Designing a nanobody against a DUF7553 family protein

A glutamine sits midway along one helix of this target, a DUF7553 family protein from Haloarculaceae. Around it lie charged side chains, a second helix and an acidic loop, which together form the site facing our binder, a nanobody.

Target sequence: MASRLAIARDAVQTASERTDDPTVHEQCQSIVQALSGLAGEETLDDDVREGDRLEQLEHQLVKLGDQTDGVVQRQLSVARDNIDRFRQERAPDWESDSQ

Starting nanobody: EVQLVESGGGLVQAGGSLGLSCSASGLDIEFALNGWYRQAPGKQREFVARIGVSGRTNYADTVKGRFTISRDNAKNTVYLQMNSLKPEDTAVYYCSSDLLIESRYWGQGTLVTVSS

The predicted pose of the binder on its target:
């Protein structure tokens, strides 16, 4: 069905449609675009790892969540949760302790 | 306006060390993938090192164990410590900042010359 990245993208898209803050709207659209590239159409440079981009996205979502409330904040939390689970499903257990 | 300014380049003898800095303005490096690249005369630019938003690092095989990337988010500055330098490390070194939407910014470069 939908991948975790597609679910996250859809949640951020919903947040962008529900917010009345133009800055939050623009940042949500940027995240939607980045998630779309990761979810189905690879656009990463050869030297940029998927994991680094996912951490970058998650960091941005945390900051946006701190600036929002209500349904917007809840949708951003859904996106974070799905990105977190996507990363854990791809990382072997040994990765979590090696750093 | 986004600006990345490298400094610290110069002439050093093989086996020596050199520290590079990249000062950013117009963006917060905290939200970027920050890296160093280099270009020797007549060659394509190549990846040297990257530091992610969590502080995880990645290095080209040719520099592993000799170079260290780091950053200071409060000073908005990225660093490259280069040890055990070899003549083949001679190049113009560029810092980069890669924001979430494919907006990669580059500095002007700083020349590192390693003499035998």
């Amino acid at each position: 069905m939908a991948s975790r990245l597609a679910i996250a993208r859809d949640a951020v898209q919903t947040a962008s449609e529900r917010t009345d803050d133009p800055t939050v709207h623009e940042q949500c659209q940027s995240i939607v675009q980045a998630l779309s590239g990761l979810a189905g159409e690879e656009t990463l440079d050869d030297d940029v790892r998927e994991g680094d981009r996912l951490e970058q996205l998650e960091h941005q979502l945390v900051k946006l969540g701190d600036q929002t409330d209500g349904v917007v904040q809840r949708q951003l939390s859904v996106a974070r949760d799905n990105i977190d689970r996507f990363r854990q499903e791809r990382a072997p257990d040994w990765e979590s302790d090696s750093q | 306006e986004v600006q990345l300014v490298e400094s610290g380049g110069g002439l050093v003898q093989a086996g020596g060390s050199l520290g590079l800095s990249c000062s950013a303005s117009g963006l917060d490096i905290e939200f970027a993938l920050n890296g160093w690249y280099r270009q020797a005369p007549g060659k394509q630019r190549e990846f040297v090192a990257r530091i992610g938003v969590s502080g995880r690092t990645n290095y080209a095989d040719t520099v592993k164990g000799r170079f260290t990337i780091s950053r200071d988010n409060a000073k908005n500055t990225v660093y490259l410590q280069m040890n055990s330098l070899k003549p083949e490390d001679t190049a113009v070194y560029y810092c980069s900042s890669d924001l979430l939407i494919e907006s990669r910014y580059w500095g002007q470069g700083t020349l590192v010359t390693v003499s035998s």

Every structure and outcome here is a computer prediction, and none is a laboratory measurement. Numbering is sequential along each chain and follows no antibody scheme. The glutamine is target Q56.

All swaps are in the binder, mostly in its loops CDR1, CDR2 and CDR3. Each step is made on the best design so far and compared with it, and its swaps are kept only if it does better.

1. Q: Characterise the effect on binding of N to K at position 58 with L to I at position 100. A: Very unfavourable: predicted binding collapses, leaving no reliable complex. Binder L100, in CDR3, had rested against target A34, Q56 and L57, while N58, in CDR2, grazed target R49. Lysine might repel that arginine, and isoleucine branches closer to the backbone than leucine, but their effects cannot be separated.

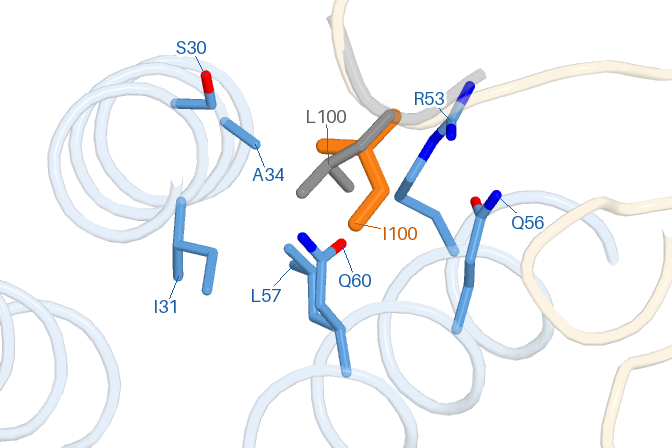
L to I at position 100 near target A34, Q56 and L57, with the old side chain gray, the new one orange and target residues blue. These views use one predicted model apiece and draw its polar contacts as dashes; the text follows the consensus of the predictions, so the two can differ.

2. Q: Consider N to D at position 58 with I to V at position 101. Does this raise, lower or preserve binding? A: It preserves it, as modelled. Binder D58 gains a salt bridge to target R49, while the shorter V101 keeps target Q33 but loses S30. Gain and loss may cancel, or both may be minor.

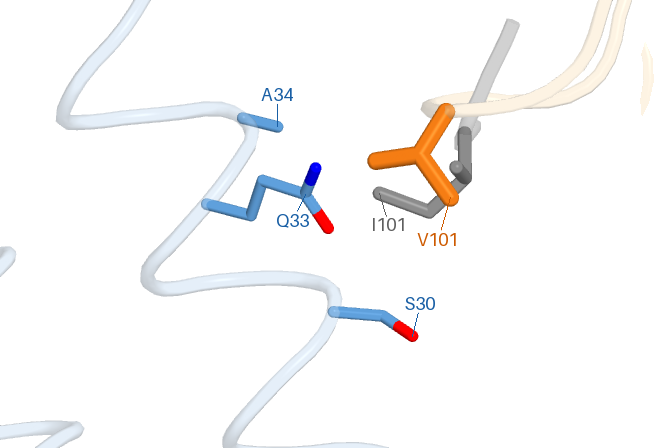
I to V at position 101, beside target S30, Q33 and A34.

3. Q: Classify the effect on affinity of D to N at position 28, L to I at 33, D to A at 98 and L to T at 99: enhancing, neutral or detrimental? A: Neutral, in the prediction. Binder position 28 has no lasting contact, I33 adds target V48, and positions 98 and 99 keep their backbone hydrogen bonds. A98 gives up a salt bridge to target R53 but escapes the like charge of target D45, perhaps an even trade. Binder R104 also loses its bridge to target D47.

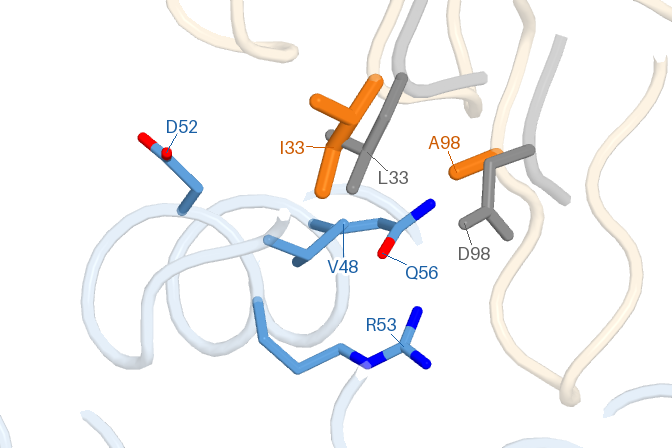
L to I at position 33 and D to A at 98, with target V48, D52, R53 and Q56.

4. Q: What is your best estimate for R to Y at position 56 with L to P at position 100: stronger, weaker or unchanged binding? A: Far weaker, by this estimate, with no dependable placement on the target. Binder R56 had formed a salt bridge with target E95, which tyrosine cannot do. Proline removes the reach of binder L100 and constrains the CDR3 backbone. Either could be responsible.

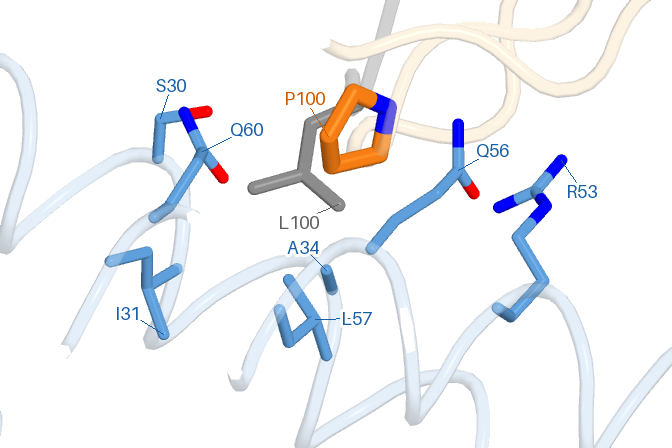
L to P at position 100, near target A34, Q56 and L57.

5. Q: Before I order L to Q at position 33 with N to Q at position 58, does the pair hurt binding? A: Yes, predicted binding suffers badly, and no convincing complex forms. Binder L33, in CDR1, had lain against target D52 and Q56. Even polar residues offer carbon surfaces that suit a leucine, so a polar replacement may be costly, although the swap beside target R49 could contribute.

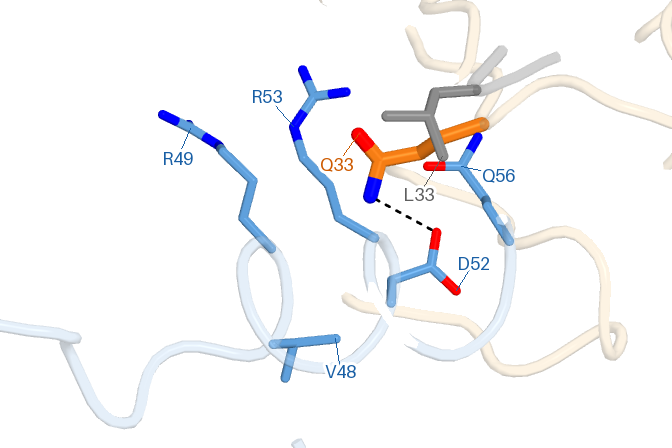
L to Q at position 33, near target D52, R53 and Q56.

6. Q: Characterise the effect of A to P at position 32, L to I at 33, R to L at 50 and E to D at 102. A: Very unfavourable: modelled binding drops and the placement becomes uncertain. Binder R50 had made a salt bridge to target D52 and a hydrogen bond to the backbone of target D47, and leucine's side chain can make neither. Proline might also distort CDR1, so the cause stays open.

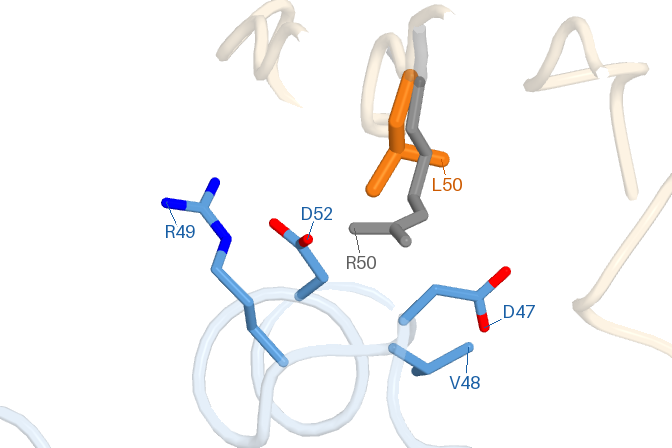
R to L at position 50, laid onto the earlier design's pose, with target D47, R49 and D52.

7. Q: Consider R to Q at position 50 with R to S at position 104. Does this raise, lower or preserve binding? A: It lowers it sharply in the prediction, which finds no trustworthy arrangement. Binder R50 had paired with target D52, and binder R104 with target D45 and D47. Removing both positive charges from this acidic patch may be too much, though either alone might be dispensable.

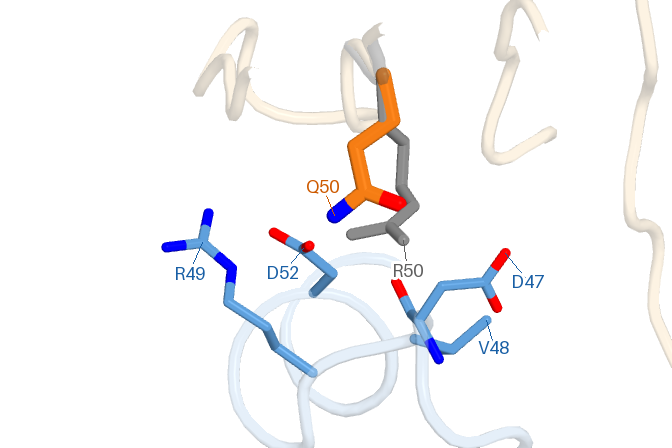
R to Q at position 50, laid onto the earlier design's pose, with target D47, R49 and D52.

8. Q: Classify D to E at position 98 with L to F at position 100: enhancing, neutral or detrimental? A: Strongly detrimental to predicted affinity, with no reliable docking. Both CDR3 side chains grow. Glutamate extends the charge that paired with target R53, and phenylalanine may overfill the space among target A34, Q56 and L57.

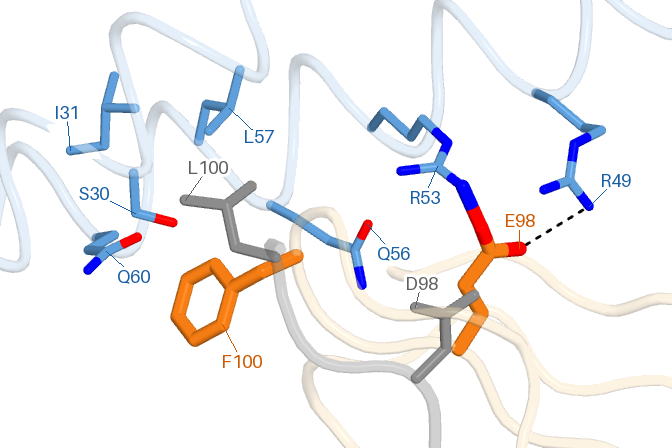
L to F at position 100 and D to E at 98, with target R53, Q56 and L57.

9. Q: What is your best estimate for L to I at position 100 with I to T at position 101? A: Binding is much weaker, by this estimate, and the binder finds no settled position. These neighbours had covered target A34, Q56 and L57, and target S30 and Q33, respectively. Isoleucine at 100 also featured in step 1, which suggests it fits poorly in the loop as it stands.

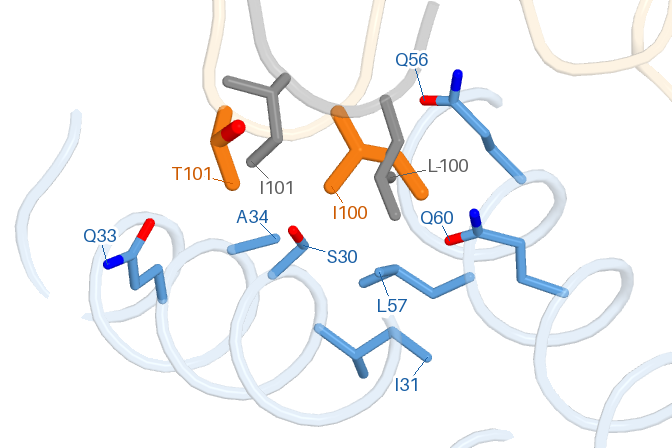
L to I at position 100 and I to T at 101, with target S30, Q33, Q56 and L57.

10. Q: Before I order I to T at position 101 with E to G at position 102, does the pair hurt binding? A: No, it is predicted to help, and both swaps join the best design so far. Binder T101 only brushes target S30 and Q33, and position 102 has no lasting contact before or after, so the contacts do not explain the gain. Glycine might let CDR3 relax, or shedding a negative charge might suit the acidic site.

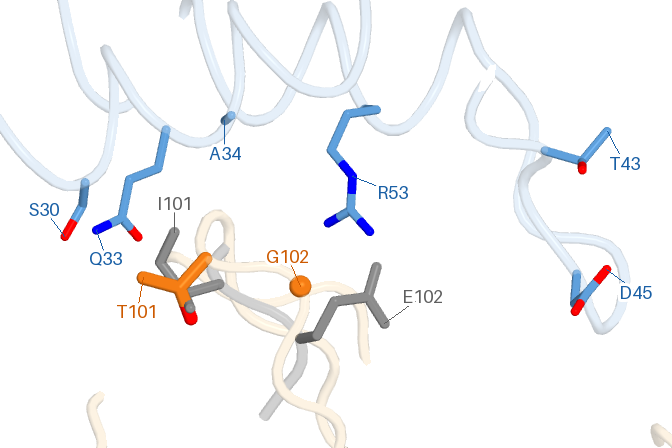
I to T at position 101 and E to G at 102, with target S30, Q33 and D45.

11. Q: Characterise the effect of V to L at position 53 with N to D at position 58. A: Very unfavourable: computed binding falls away, with no credible complex. Binder V53 had nestled against target E55, Q56 and H59, and N58 had by now formed a hydrogen bond with target R49. Since D58 was tolerated in step 2, crowding by leucine is the likelier cause, though the background has changed.

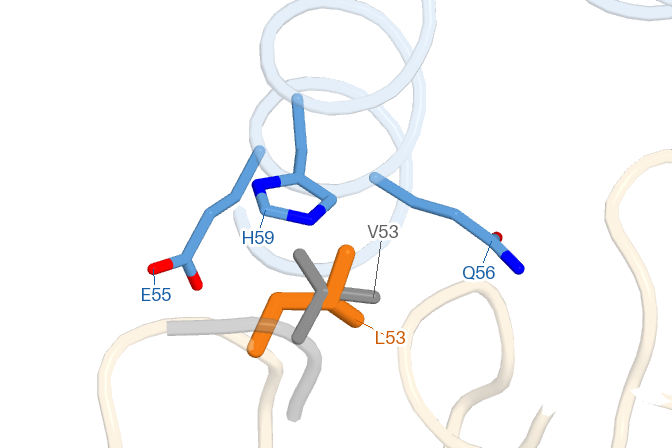
V to L at position 53, beside target E55, Q56 and H59.

12. Q: Consider N to Y at position 58, D to I at 98, L to T at 99 and L to I at 100. Does this raise, lower or preserve binding? A: It raises it, as modelled, and all four swaps are carried forward. Binder Y58 hydrogen bonds to target D52, where asparagine reached R49. I98 drops the salt bridge to target R53 but keeps its backbone bond to Q56. The backbone of T99 switches from target R53 to Q56, and that of I100 takes over R53, its side chain still against target Q56, L57 and Q60. Unlike in steps 1 and 9, I100 is accommodated, perhaps because its neighbours differ. No single swap can claim the gain.

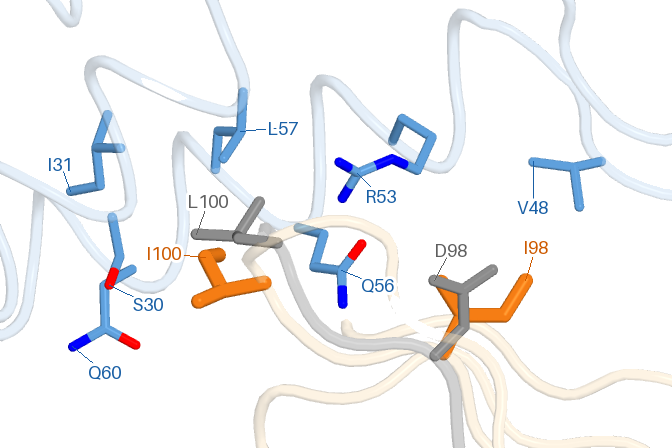
L to I at position 100 and D to I at 98, with target V48, R53, Q56, L57 and Q60.

13. Q: Classify A to T at position 32 with R to E at position 50: enhancing, neutral or detrimental? A: Strongly detrimental, by prediction. Binder position 32 just grazes target Q56 either way. E50 gains a salt bridge to target R49, but loses the hydrogen bond to the D47 backbone and faces target D52 with a like charge. The acidic surroundings probably outweigh the new pairing.

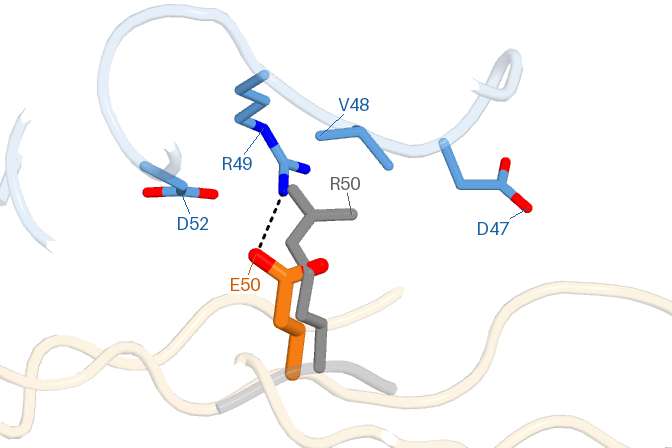
R to E at position 50, with target D47, R49 and D52.

14. Q: What is your best estimate for L to I at position 33 with I to D at position 98? A: Binding weakens, by this estimate. Binder I33 keeps leucine's partners, target D52, R53 and Q56. D98 restores the salt bridge to target R53, yet the backbone bonds from binder T99 to target Q56 and binder I100 to target R53 disappear. Those bonds may be worth more than the bridge.

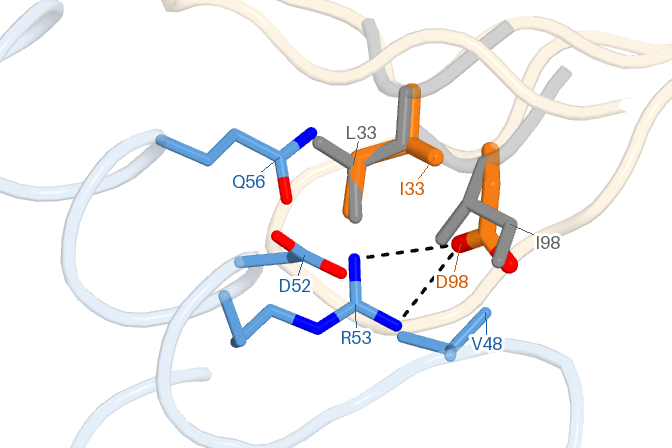
L to I at position 33 and I to D at 98, with target V48, D52, R53 and Q56.

15. Q: Before I order F to H at position 31 with I to H at position 98, does the pair hurt binding? A: Yes, predicted binding suffers greatly. Binder H31 adds hydrogen bonds to target Q60 and K63 but loses phenylalanine's contact with H59, while H98 leans on target V48 and R53. Elsewhere, binder E30 loses its bond to target H59, T99 its bond to target Q56, and T101 its contact with target Q33. The new contacts apparently fail to compensate.

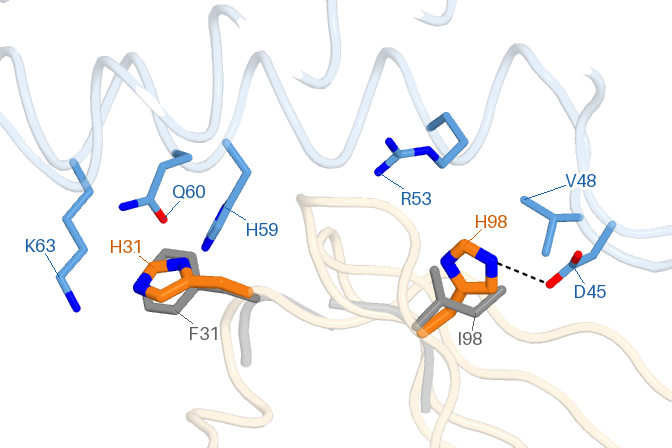
F to H at position 31 and I to H at 98, with target V48, R53, H59, Q60 and K63.

16. Q: Characterise the effect of F to Y at position 31, L to E at 33, I to P at 98 and I to L at 100. A: Very unfavourable: predicted binding collapses, with no dependable structure. All four binder positions had touched target Q56. E33 would bring a negative charge beside target D52, and proline could disturb the backbone bonding of CDR3. Both are plausible causes, but neither is isolated.

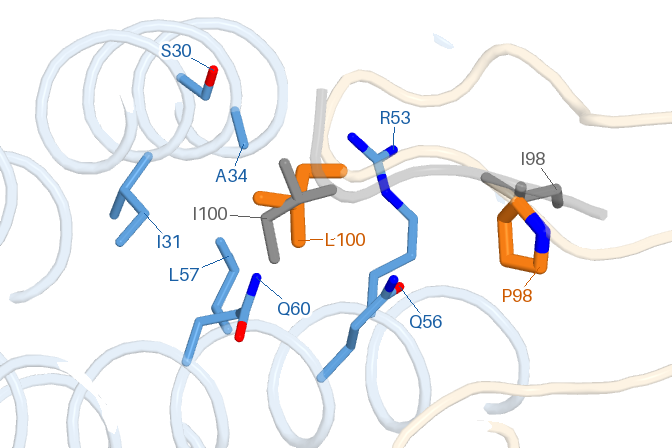
I to L at position 100 and I to P at 98, with target R53, Q56, L57 and Q60.

17. Q: Consider F to V at position 31 with L to I at position 33. Does this raise, lower or preserve binding? A: It lowers it, as computed. Binder V31 keeps the backbone bond to target Q56 and still touches K63, but no longer covers H59 or Q60. Binder E30 also loses its bond to target H59. Since I33 retains its partners, the missing ring is the likelier cause.

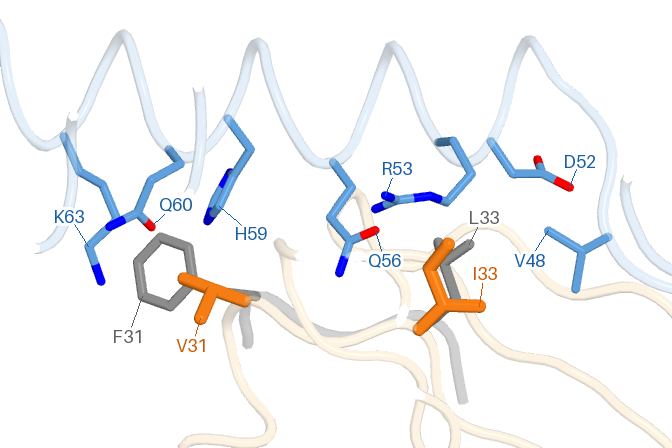
F to V at position 31 and L to I at 33, with target D52, Q56, H59, Q60 and K63.

18. Q: Classify F to Y at position 31 with R to N at position 50: enhancing, neutral or detrimental? A: Neutral for predicted affinity, so neither swap is kept. Binder Y31 covers target H59, Q60 and K63 as phenylalanine does. N50 retains the hydrogen bond to the target D47 backbone, shedding both the D52 salt bridge and the repulsion from R49. That hydrogen bond may matter more than the positive charge.

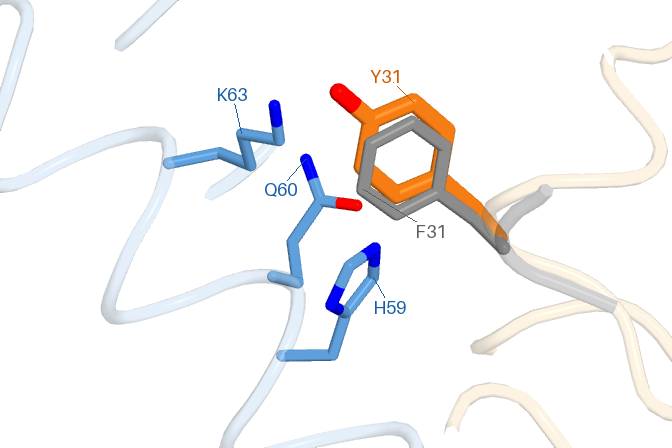
F to Y at position 31, beside target H59, Q60 and K63.

19. Q: What is your best estimate for E to D at position 30 with I to L at position 100? A: Binding weakens, by this estimate. Binder D30 keeps a hydrogen bond to target H59 and adds a backbone bond and close contact with it. L100 keeps isoleucine's partners and also reaches target S30 and I31. These richer contacts do not explain the decline.

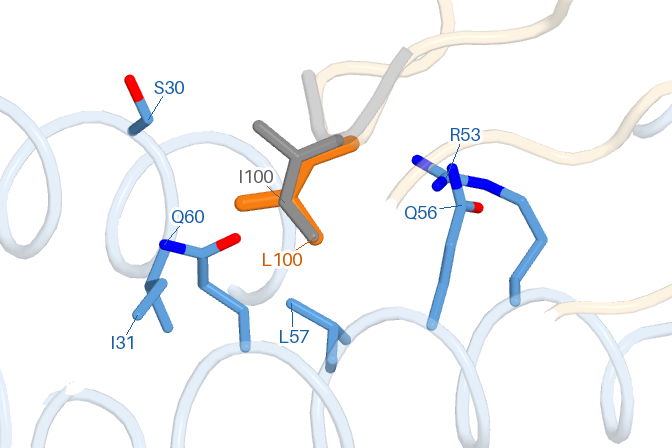
I to L at position 100, with target S30, I31, Q56, L57 and Q60.

The best design overall comes from step 12 and carries Y58, I98, T99, I100, T101 and G102. It is predicted to bind far better than the start, with moderate confidence in the modelled interface.

Final nanobody: EVQLVESGGGLVQAGGSLGLSCSASGLDIEFALNGWYRQAPGKQREFVARIGVSGRTYYADTVKGRFTISRDNAKNTVYLQMNSLKPEDTAVYYCSSITITGSRYWGQGTLVTVSS

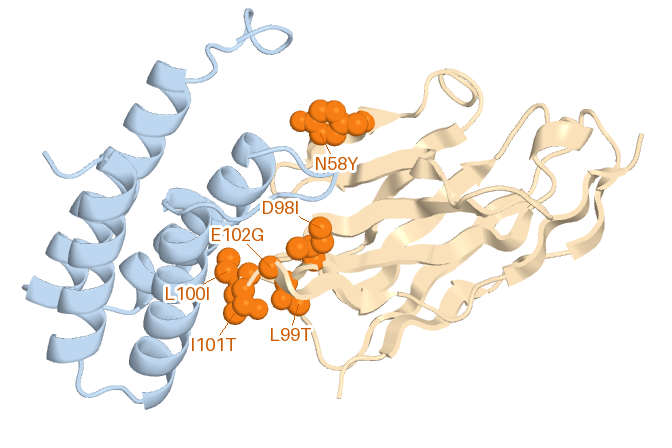
The whole final complex, with the target pale blue, the binder pale orange and the side chains that differ from the start as orange spheres.

What does this target want? Every step combines swaps, so these preferences are inferred. The predictions favour backbone hydrogen bonds from binder positions 31, 98 and 99 to target Q56, and from 100 to target R53. In CDR3, they favour I98, T99, I100, T101 and G102 as a set, since I100 fares poorly in the original loop.

Along the target helix, they favour F or Y at binder position 31 over target H59, Q60 and K63, with binder E30 bonded to H59, a nonpolar leucine at 33 and a compact valine at 53. Around the target's acidic D45, D47 and D52, the favoured design uses binder Y37, Y58 and R104, plus R or N at 50 to bond with the D47 backbone.

The predictions argue against a negative charge at binder position 50, polar residues at 33, proline at 32, 98 or 100, and a bulky ring at 100. An added salt bridge or hydrogen bond is not enough to make a design better here, especially when existing backbone bonds are lost.